Engineer: The target is an aldo/keto reductase from Bacillota, with this sequence: MIGSAIGFGTWQIPDGETAVSAVLTALENGYRHIDTAAAYDNEASVGKAIKKSEIPREDLFITSKVWNTERGYNKTKTAFEKTLAELQLDYLDLYLIHWPANAKQFSNWKELNQNTWRALEELYKAGKIKAIGVSNFLSHHLKPLMENCEIKPMVNQICF
The starting design is a 64-residue minibinder: MLINDGVLEIEPGVMAPIIAVFPDDVSDEEMERIRRELEKEFPEQNVYLVRESDYPSFQLRIKR

Structure prediction before any mutation:
């Protein structure tokens, strides 16, 4: 299970009233970090709950993640804008590459990770994301990324 | 740093921390074993252990 490391995680919560209610209840109980992802298929419900809570945006920390099907510079930028639209937010506090591309799946896995990261760097510099990082990267994924990046990943979140 | 006051500061320009996330039912002993494995994998990065129930106080903040 990919759970919330840093806040309330929305993994496996059905989209719709269930997800809205769960997120809103977490916020009512004092959670201020919501950890979601495009792959969880419930970002629109997360956004609705945030709006209903009426908690000032600056008091919230919202994390999302770009999914494996949207690797590369252009796809990542498009996926990010979809995530913002569904969440009904103007920015994210943290945006992560959900999983590294790897050599078993892609001969160009290093370039895919670098191009995905380049999109995150651009969004960070534009002020659309306050911190950018990676998730589930092992050292052999991280080393070539760091050798070719302008901005180093600020977090590596590994779920067990 | 996980722990005092529940604030983890992200520091640009410093090696990224490893945030290891565990289900609540994982024992402290198993979490510590995994910490040691992660320290071997990432010898230059700080490792923070977090349970899913580390609520309500956990915050990330970018250090300036």
């Amino acid at each position: 299970m990919i759970g919330s490391a840093i806040g309330f995680g929305t993994w496996q919560i059905p989209d719709g009233e269930t997800a809205v209610s769960a997120v809103l209840t977490a916020l009512e109980n004092g959670y201020r970090h919501i950890d979601t992802a495009a792959a969880y298929d419930n970002e629109a419900s997360v956004g609705k709950a945030i709006k209903k809570s009426e908690i000032p945006r600056e008091d919230l920390f919202i994390t999302s993640k770009v999914w494996n099907t949207e690797r590369g510079y252009n796809k990542t930028k498009t996926a990010f804008e979809k995530t913002l639209a569904e969440l009904q937010l103007d920015y994210l506090d943290l945006y992560l590459i959900h999983w590294p591309a790897n050599a078993k799946q892609f001969s160009n896995w290093k370039e895919l990770n670098q191009n995905t990261w380049r999109a995150l760097e651009e969004l960070y510099k534009a002020g659309k994301i306050k911190a950018i990082g990676v998730s589930n990267f092992l050292s052999h994924h991280l080393k070539p990324l760091m050798e070719n990046c302008e901005i180093k990943p600020m977090v590596n979140q590994i779920c067990f | 740093m996980l722990i005092n006051d529940g604030v983890l500061e992200i520091e640009p320009g410093v090696m990224a921390p490893i945030i290891a996330v565990f289900p609540d039912d994982v024992s402290d002993e198993e979490m510590e074993r995994i910490r040691r494995e992660l320290e071997k994998e990432f010898p230059e990065q700080n490792v923070y252990l977090v349970r899913e129930s580390d609520y309500p106080s956990f915050q990330l903040r970018i250090k300036r």
No binding was measured here; structures and outcomes alike are computed by a structure prediction model.

Engineer: Take A16→M/P17→A/I18→V/V21→I. Position 16 is in a loop and the others lie on strand 2. Does this mutant retain, exceed or fall short of the starting design's binding?

Analyst: It is predicted to exceed it, so all four swaps carry forward as the working design. A16 touches the target's M154 and V155; M16 also reaches L142, P153 and N156. A17 keeps the backbone hydrogen bond with N156 and adds one with M154. V18 touches N156 and I158 more lightly than I18 did. I21 adds Q157 to its contact with C159 and keeps its backbone bonds to I158 and F160. The longer nonpolar side chain at 16 probably helps, but four swaps together leave the credit shared.

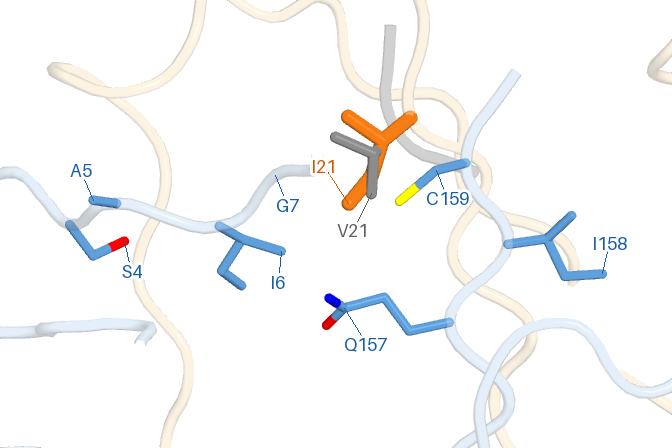
Close-up of V21→I, old side chain gray and new one orange, with target residues including Q157, I158 and C159 in blue. Dashes in these pictures mark polar contacts in a single prediction; the text goes by what most predictions agree on, which may be fewer bonds.

Engineer: Now A17→S/I19→P, both on strand 2. Is that positive, negative or null for affinity?

Analyst: Negative, most likely, and by a wide margin; the working design stays. There, A17 shares backbone hydrogen bonds with the target's M154 and N156, while I19 does so with N156 and I158 and rests its side chain on V155. The mutant's placement is too uncertain to read new contacts from. A likely reason is that proline's backbone can't form the full set of hydrogen bonds a strand uses. What A17→S contributes is unknown.

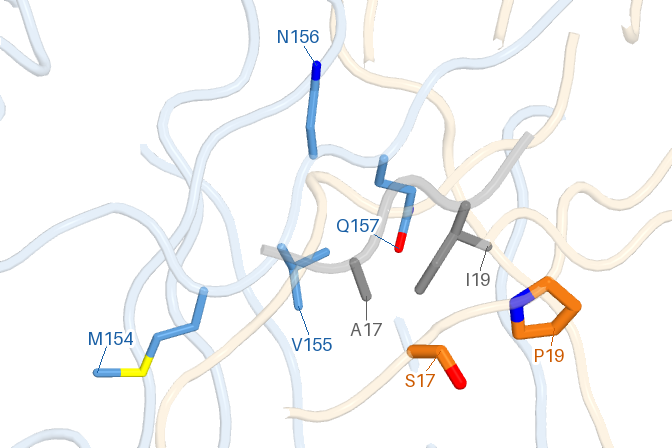
Close-up of A17→S/I19→P laid onto the earlier design's pose, with target residues M154, V155, N156 and Q157.

Engineer: Suppose the working design acquires I34→S/Y55→F, one swap on helix 1 and one on helix 2. Which direction would binding move?

Analyst: Probably nowhere; the prediction is flat, and neither swap is kept. I34 lies against the target's F160, which the small, polar S34 only grazes. Y55 sits against I6 and G7, whereas F55 leans on D35. A loss at one position may offset a gain at the other, but the pair can't show that.

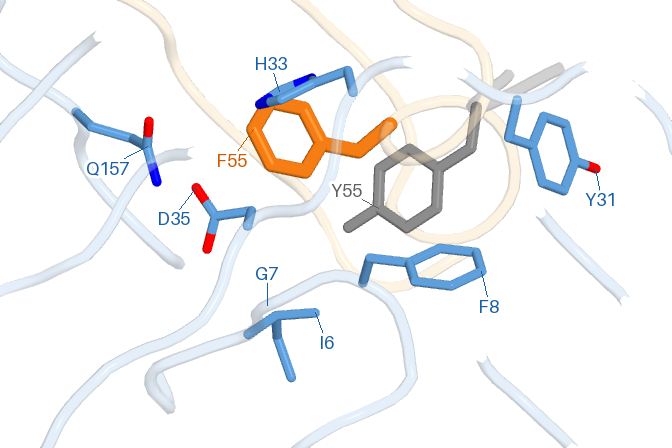
Close-up of Y55→F, with target residues including I6, G7, H33 and D35.

Engineer: A20→W/L60→W puts tryptophan on strands 2 and 4. Does it weaken the interaction between binder and target?

Analyst: Yes, it is predicted to weaken it greatly, so the working design is unchanged. A20 touches the target's F160; W20 leans on I158 instead. L60 contacts I6, H33 and F61. W60 gives up I6 but reaches L94 and V155 and hydrogen-bonds to H33. Elsewhere, I19 loses V155, and both E41 and F42 lose S139. The added bulk probably disturbs these neighbors, though the two tryptophans can't be told apart.

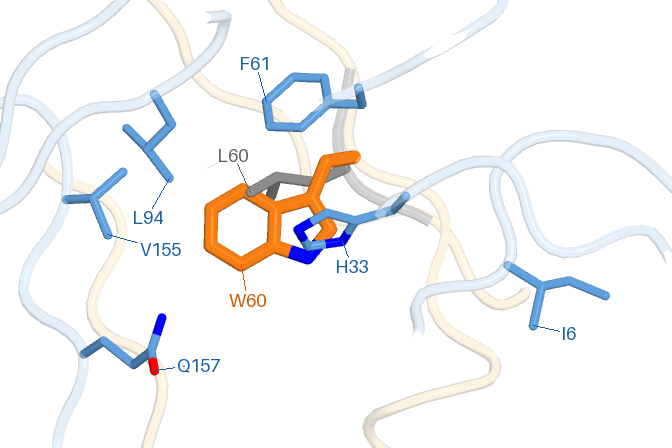
Close-up of L60→W, with target residues including H33, F61, L94 and V155.

Engineer: With F22→V/Y55→I, on strand 2 and helix 2, is the mutant a stronger or weaker binder than the working design?

Analyst: Neither; it is expected to be about on par, and the working design stands. F22 rests on the target's F160, while the smaller V22 just brushes it. I55 keeps Y55's contacts with I6 and G7. Nearby, I19 trades V155 for I6, and I21 loses C159. The contacts don't explain why these losses seem to cost so little.

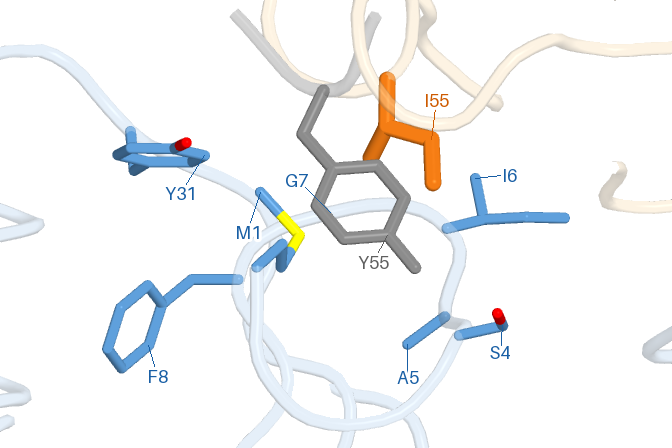
Close-up of Y55→I, with target residues including I6, G7 and Y31.

Engineer: F58→Y/L60→R changes a loop residue and a strand 4 residue. Does binding hold, improve or fall short?

Analyst: It falls short, according to the prediction, and the working design remains. F58 touches the target's I6, but Y58 settles on nothing. L60 spans I6, H33 and F61, while R60 contacts only M1. The whole binder shifts: L8 gains A5 and I62 loses A131. A charged arginine is probably a poor replacement for leucine beside nonpolar I6 and F61, though Y58 may share the blame.

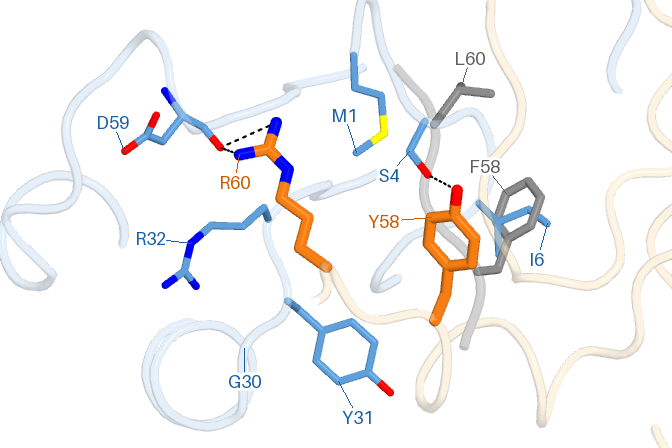
Close-up of F58→Y/L60→R, the old binder laid onto the new pose, with target residues including M1, I6 and Y31.

Engineer: F58→I is a single swap in that same loop. Positive, negative or null?

Analyst: Positive, most likely, and I58 joins the working design. The gain belongs to this swap alone, yet its own contacts shrink: F58 lies on the target's I6, and I58 has only a light touch on H33. Elsewhere, Y55 gains a hydrogen bond to Q157 and P56 now meets the target's F8, while I10 loses M154 and I62 loses D93. The smaller side chain may allow that rearrangement, but the contacts don't settle it.

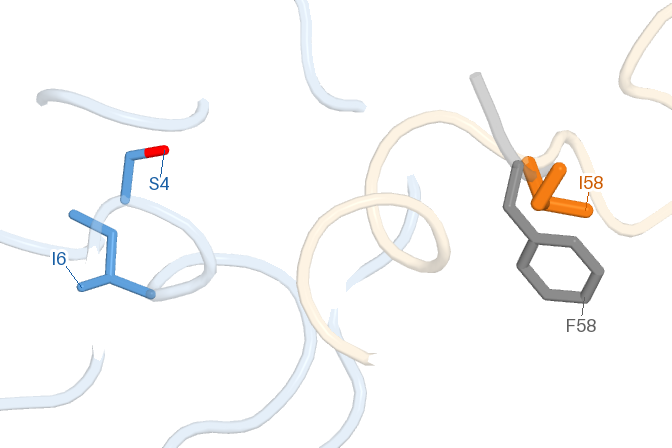
Close-up of F58→I, with target residues S4 and I6.

Engineer: What about I10→L/A17→G/V18→I/R61→K, spread over strands 1, 2 and 4? Which way would binding go?

Analyst: Downward, most likely, and a long way; nothing is carried forward. I10 sits firmly on the target's V155, but L10 only skims F61, L94, A131 and M154. G17 keeps its backbone bond with N156 and loses the one with M154. I18 presses more firmly on I158 than V18 does, and K61 touches F61 as lightly as R61. F42, Y55 and P56 also lose contacts. Glycine's flexibility may loosen the strand, but no single swap can be blamed.

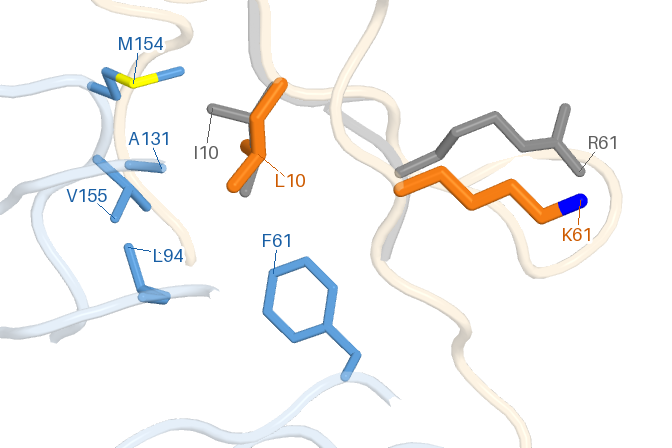
Close-up of I10→L and R61→K, with target residues F61, L94, A131, M154 and V155.

Engineer: I10→F/V18→I/I19→V/Y55→F touches strands 1 and 2 and helix 2. Does it weaken the interaction?

Analyst: Yes, greatly, by the prediction, so the working design holds. Most direct contacts survive. F10 keeps the target's V155 and adds F61, I18 firms up on N156, and V19 keeps V155 and its backbone bonds. F55 stays against H33 but, lacking tyrosine's hydroxyl, loses the hydrogen bond to Q157. F42 also loses I158. Those losses may matter, but they don't account for so large a drop.

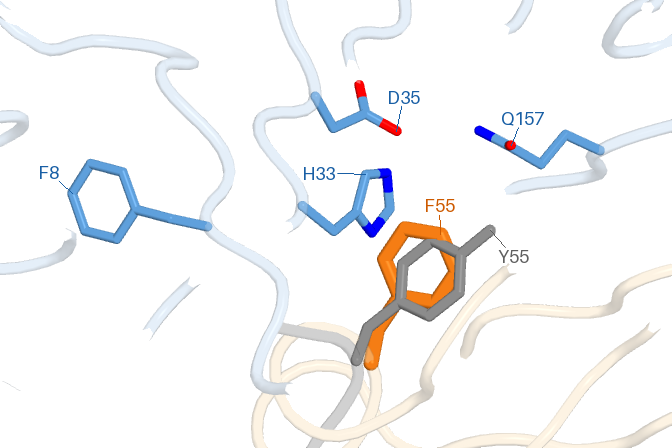
Close-up of Y55→F, with target residues F8, H33, D35 and Q157.

Engineer: I10→F/M16→N/I19→V/Y55→F keeps three of those swaps and changes the loop residue M16. Stronger or weaker than the working design?

Analyst: Weaker, by a large predicted margin; the working design stays. M16 spreads over the target's L142, P153, M154, V155 and N156, while N16 keeps only a backbone bond with M154. F10 contacts M154 and V155. V19 holds its backbone bonds but loses V155, and F55 touches H33, D35 and Q157 without the hydrogen bond. M15 gains contacts as P12 and A17 lose theirs to M154. Short, polar asparagine probably suits this largely nonpolar patch poorly, but its share of the loss isn't isolated.

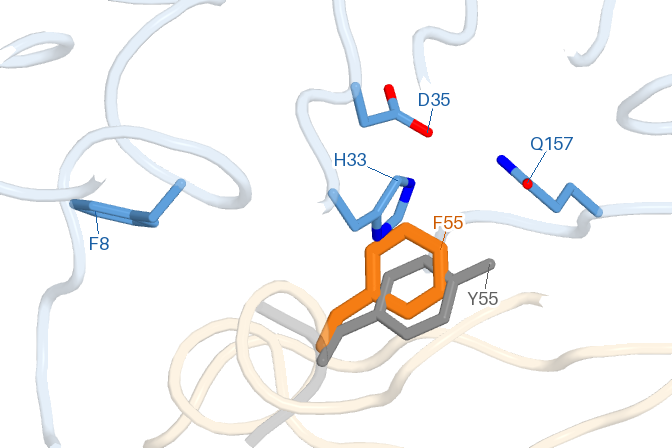
Close-up of Y55→F in the mutant that also carries M16→N, with target residues F8, H33, D35 and Q157.

Engineer: V14→G/Y55→F pairs a loop swap with the helix 2 one. Does it match, exceed or fall short of the working design?

Analyst: It exceeds it, as modelled, and both swaps are carried forward. Position 14 has no lasting contact with the target before or after. Y55 touches H33 and hydrogen-bonds to Q157. F55 gives up that bond but lies against F8, H33, D35 and Q157, and its backbone bonds to H33. The broader contact around the aromatic ring may explain the gain, though V14→G could contribute through the binder's own shape.

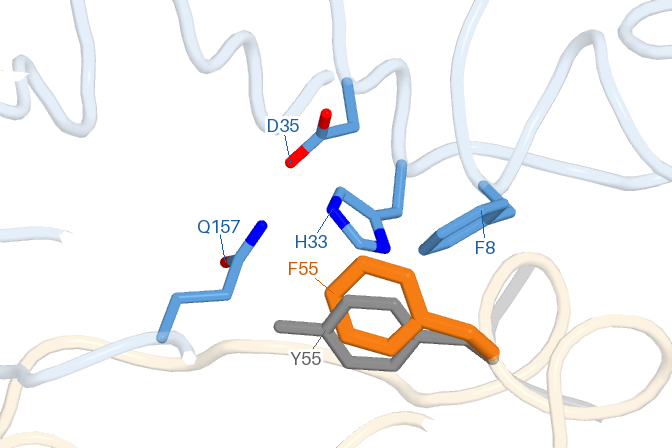
Close-up of Y55→F in the mutant with V14→G, with target residues F8, H33, D35 and Q157.

Engineer: How would you rate D5→N/M15→P/I34→V/S57→K, two loop swaps and one on each helix?

Analyst: Positive, most likely, and all four enter the working design. N5 is as free of the target as D5 was. M15 only grazes M154, and P15 touches nothing. V34 keeps I34's contact with F160. The visible gain is at 57, where serine brushes the target's Y31 and the longer lysine rests firmly on it. That reach probably helps, but the four swaps aren't separated.

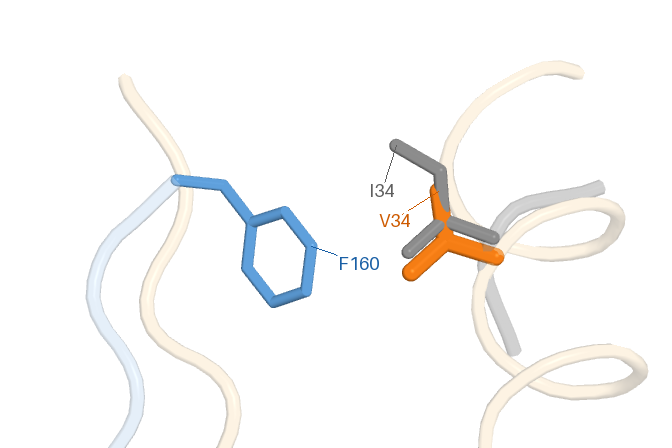
Close-up of I34→V, with target residue F160.

Engineer: If the working design takes on I10→N/P12→I/E52→F/F55→W, on strand 1, a loop and helix 2, where does binding move?

Analyst: Downward, most likely, so none is kept. I10 rests on the target's M154 and V155; N10 replaces that with a hydrogen bond to M154's backbone. I12 keeps M154 and adds Y124. F52 swaps light touches on M1, G3 and A5 for contact with F8. W55 keeps F55's contacts, adds F8 and hydrogen-bonds to D35. The new aromatic contacts don't rescue the mutant. Polar N10 beside nonpolar M154 and V155 is a plausible cause, not a proven one.

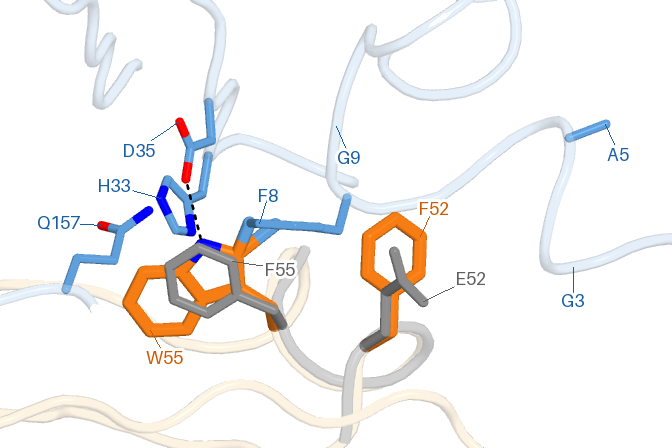
Close-up of E52→F and F55→W, with target residues including F8, H33, D35 and Q157.

Engineer: A20→F, alone on strand 2: does it weaken the interaction?

Analyst: Yes, it is predicted to weaken it, and A20 stays. F20 keeps alanine's contact with the target's F160 and adds I158. Around it, though, M16 loses L142, L38 loses F160 and E41 loses S139. The larger side chain probably crowds its neighbors, costing more than it adds. Here the loss belongs to the one swap.

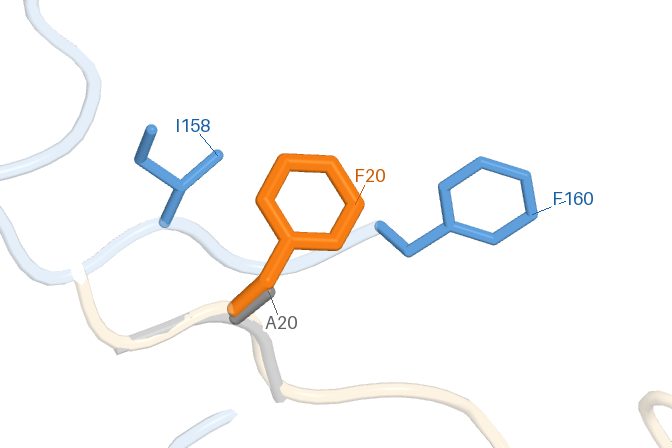
Close-up of A20→F, with target residues I158 and F160.

Engineer: And R61→K by itself, on strand 4? Stronger or weaker?

Analyst: Neither; it is predicted to be about on par, and the working design keeps R61. Both side chains are positively charged and both touch the target's F61 only lightly, which fits a flat result. It also makes K61 an unlikely culprit in the earlier four-swap mutant.

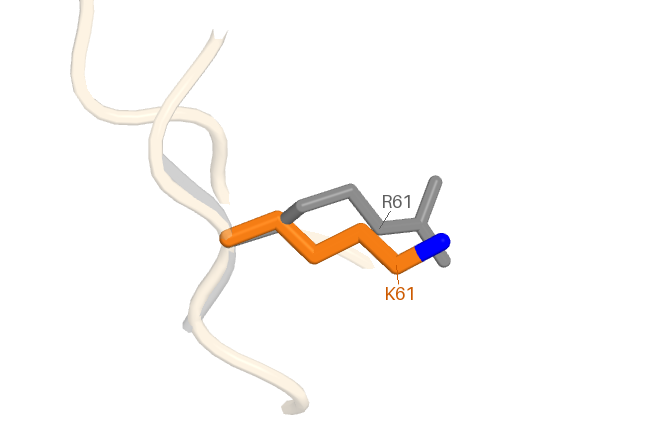
Close-up of R61→K; no target residue is close enough to be drawn.

Engineer: A17→N/K57→G alters strand 2 and helix 2. Does this mutant keep up with the working design?

Analyst: It falls far short, by the prediction, and neither swap is kept. N17 retains both backbone bonds, to the target's M154 and N156, and its side chain adds a hydrogen bond to M154's backbone. G57 has no side chain to reach Y31, and F55 loses its backbone bond to H33 along with its contacts to H33 and D35. Losing the lysine probably hurts, but N17 can't be cleared.

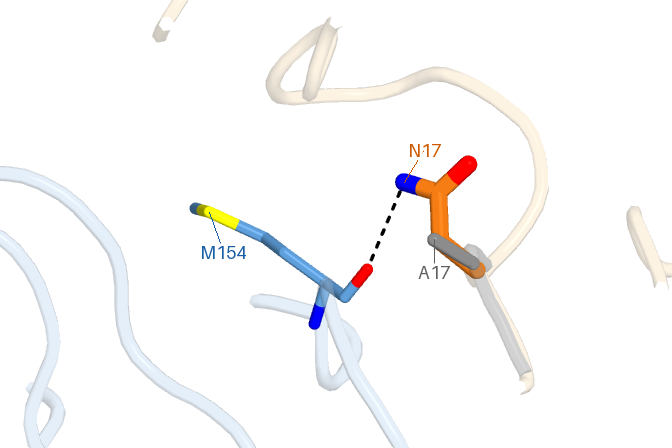
Close-up of A17→N, with target residue M154.

Engineer: Which design ends up best?

Analyst: The working design that gained D5→N/M15→P/I34→V/S57→K, predicted to bind far better than the start. It also carries V14→G, A16→M, P17→A, I18→V, V21→I, Y55→F and F58→I. Its sequence: MLINNGVLEIEPGGPMAVIAIFPDDVSDEEMERVRRELEKEFPEQNVYLVRESDFPKIQLRIKR

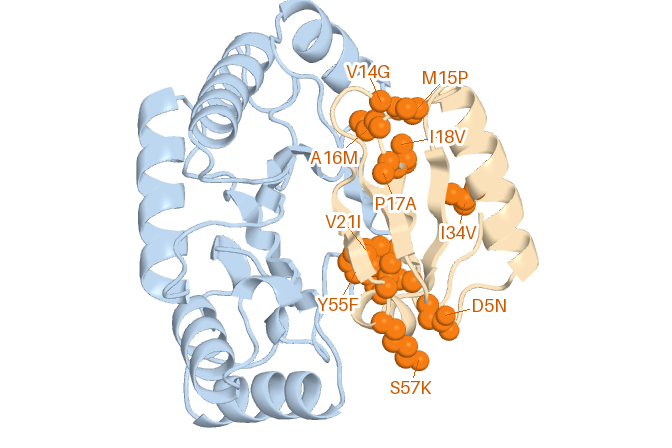
The whole final complex, target pale blue and binder pale orange, with side chains that differ from the start as orange spheres.

Engineer: So what does this target want from a binder?

Analyst: The predictions favor a strand laid along the target's M154 to F160, held by backbone hydrogen bonds from positions 17, 19 and 21. Proline at 19 looks like something to avoid. Position 20 should stay small, since phenylalanine alone weakens the predicted binding. Alanine at 17 and isoleucine at 19 are the safer choices, though their alternatives were only tried alongside other swaps.

Around that strand, the target seems to want nonpolar side chains: a long one at 16 over L142 to N156, and isoleucine at 10 near M154 and V155. Every replacement at 10 sits in a losing mutant, but never alone. Valine at 34 and L38 meet F160, and E41 hydrogen-bonds to S139, though 38 and 41 were never varied.

On the other side, leucine at 60 suits H33 and F61; tryptophan and arginine there both appear in losing pairs. Isoleucine at 58 is favored over phenylalanine on its own evidence. Phenylalanine at 55 is promising but depends on its context, having appeared in winning, flat and losing mutants. Lysine at 57 probably helps by reaching Y31, and at 61 arginine and lysine look interchangeable.

The broader lesson is that an added contact, even a hydrogen bond, doesn't guarantee better predicted binding if its neighbors lose theirs.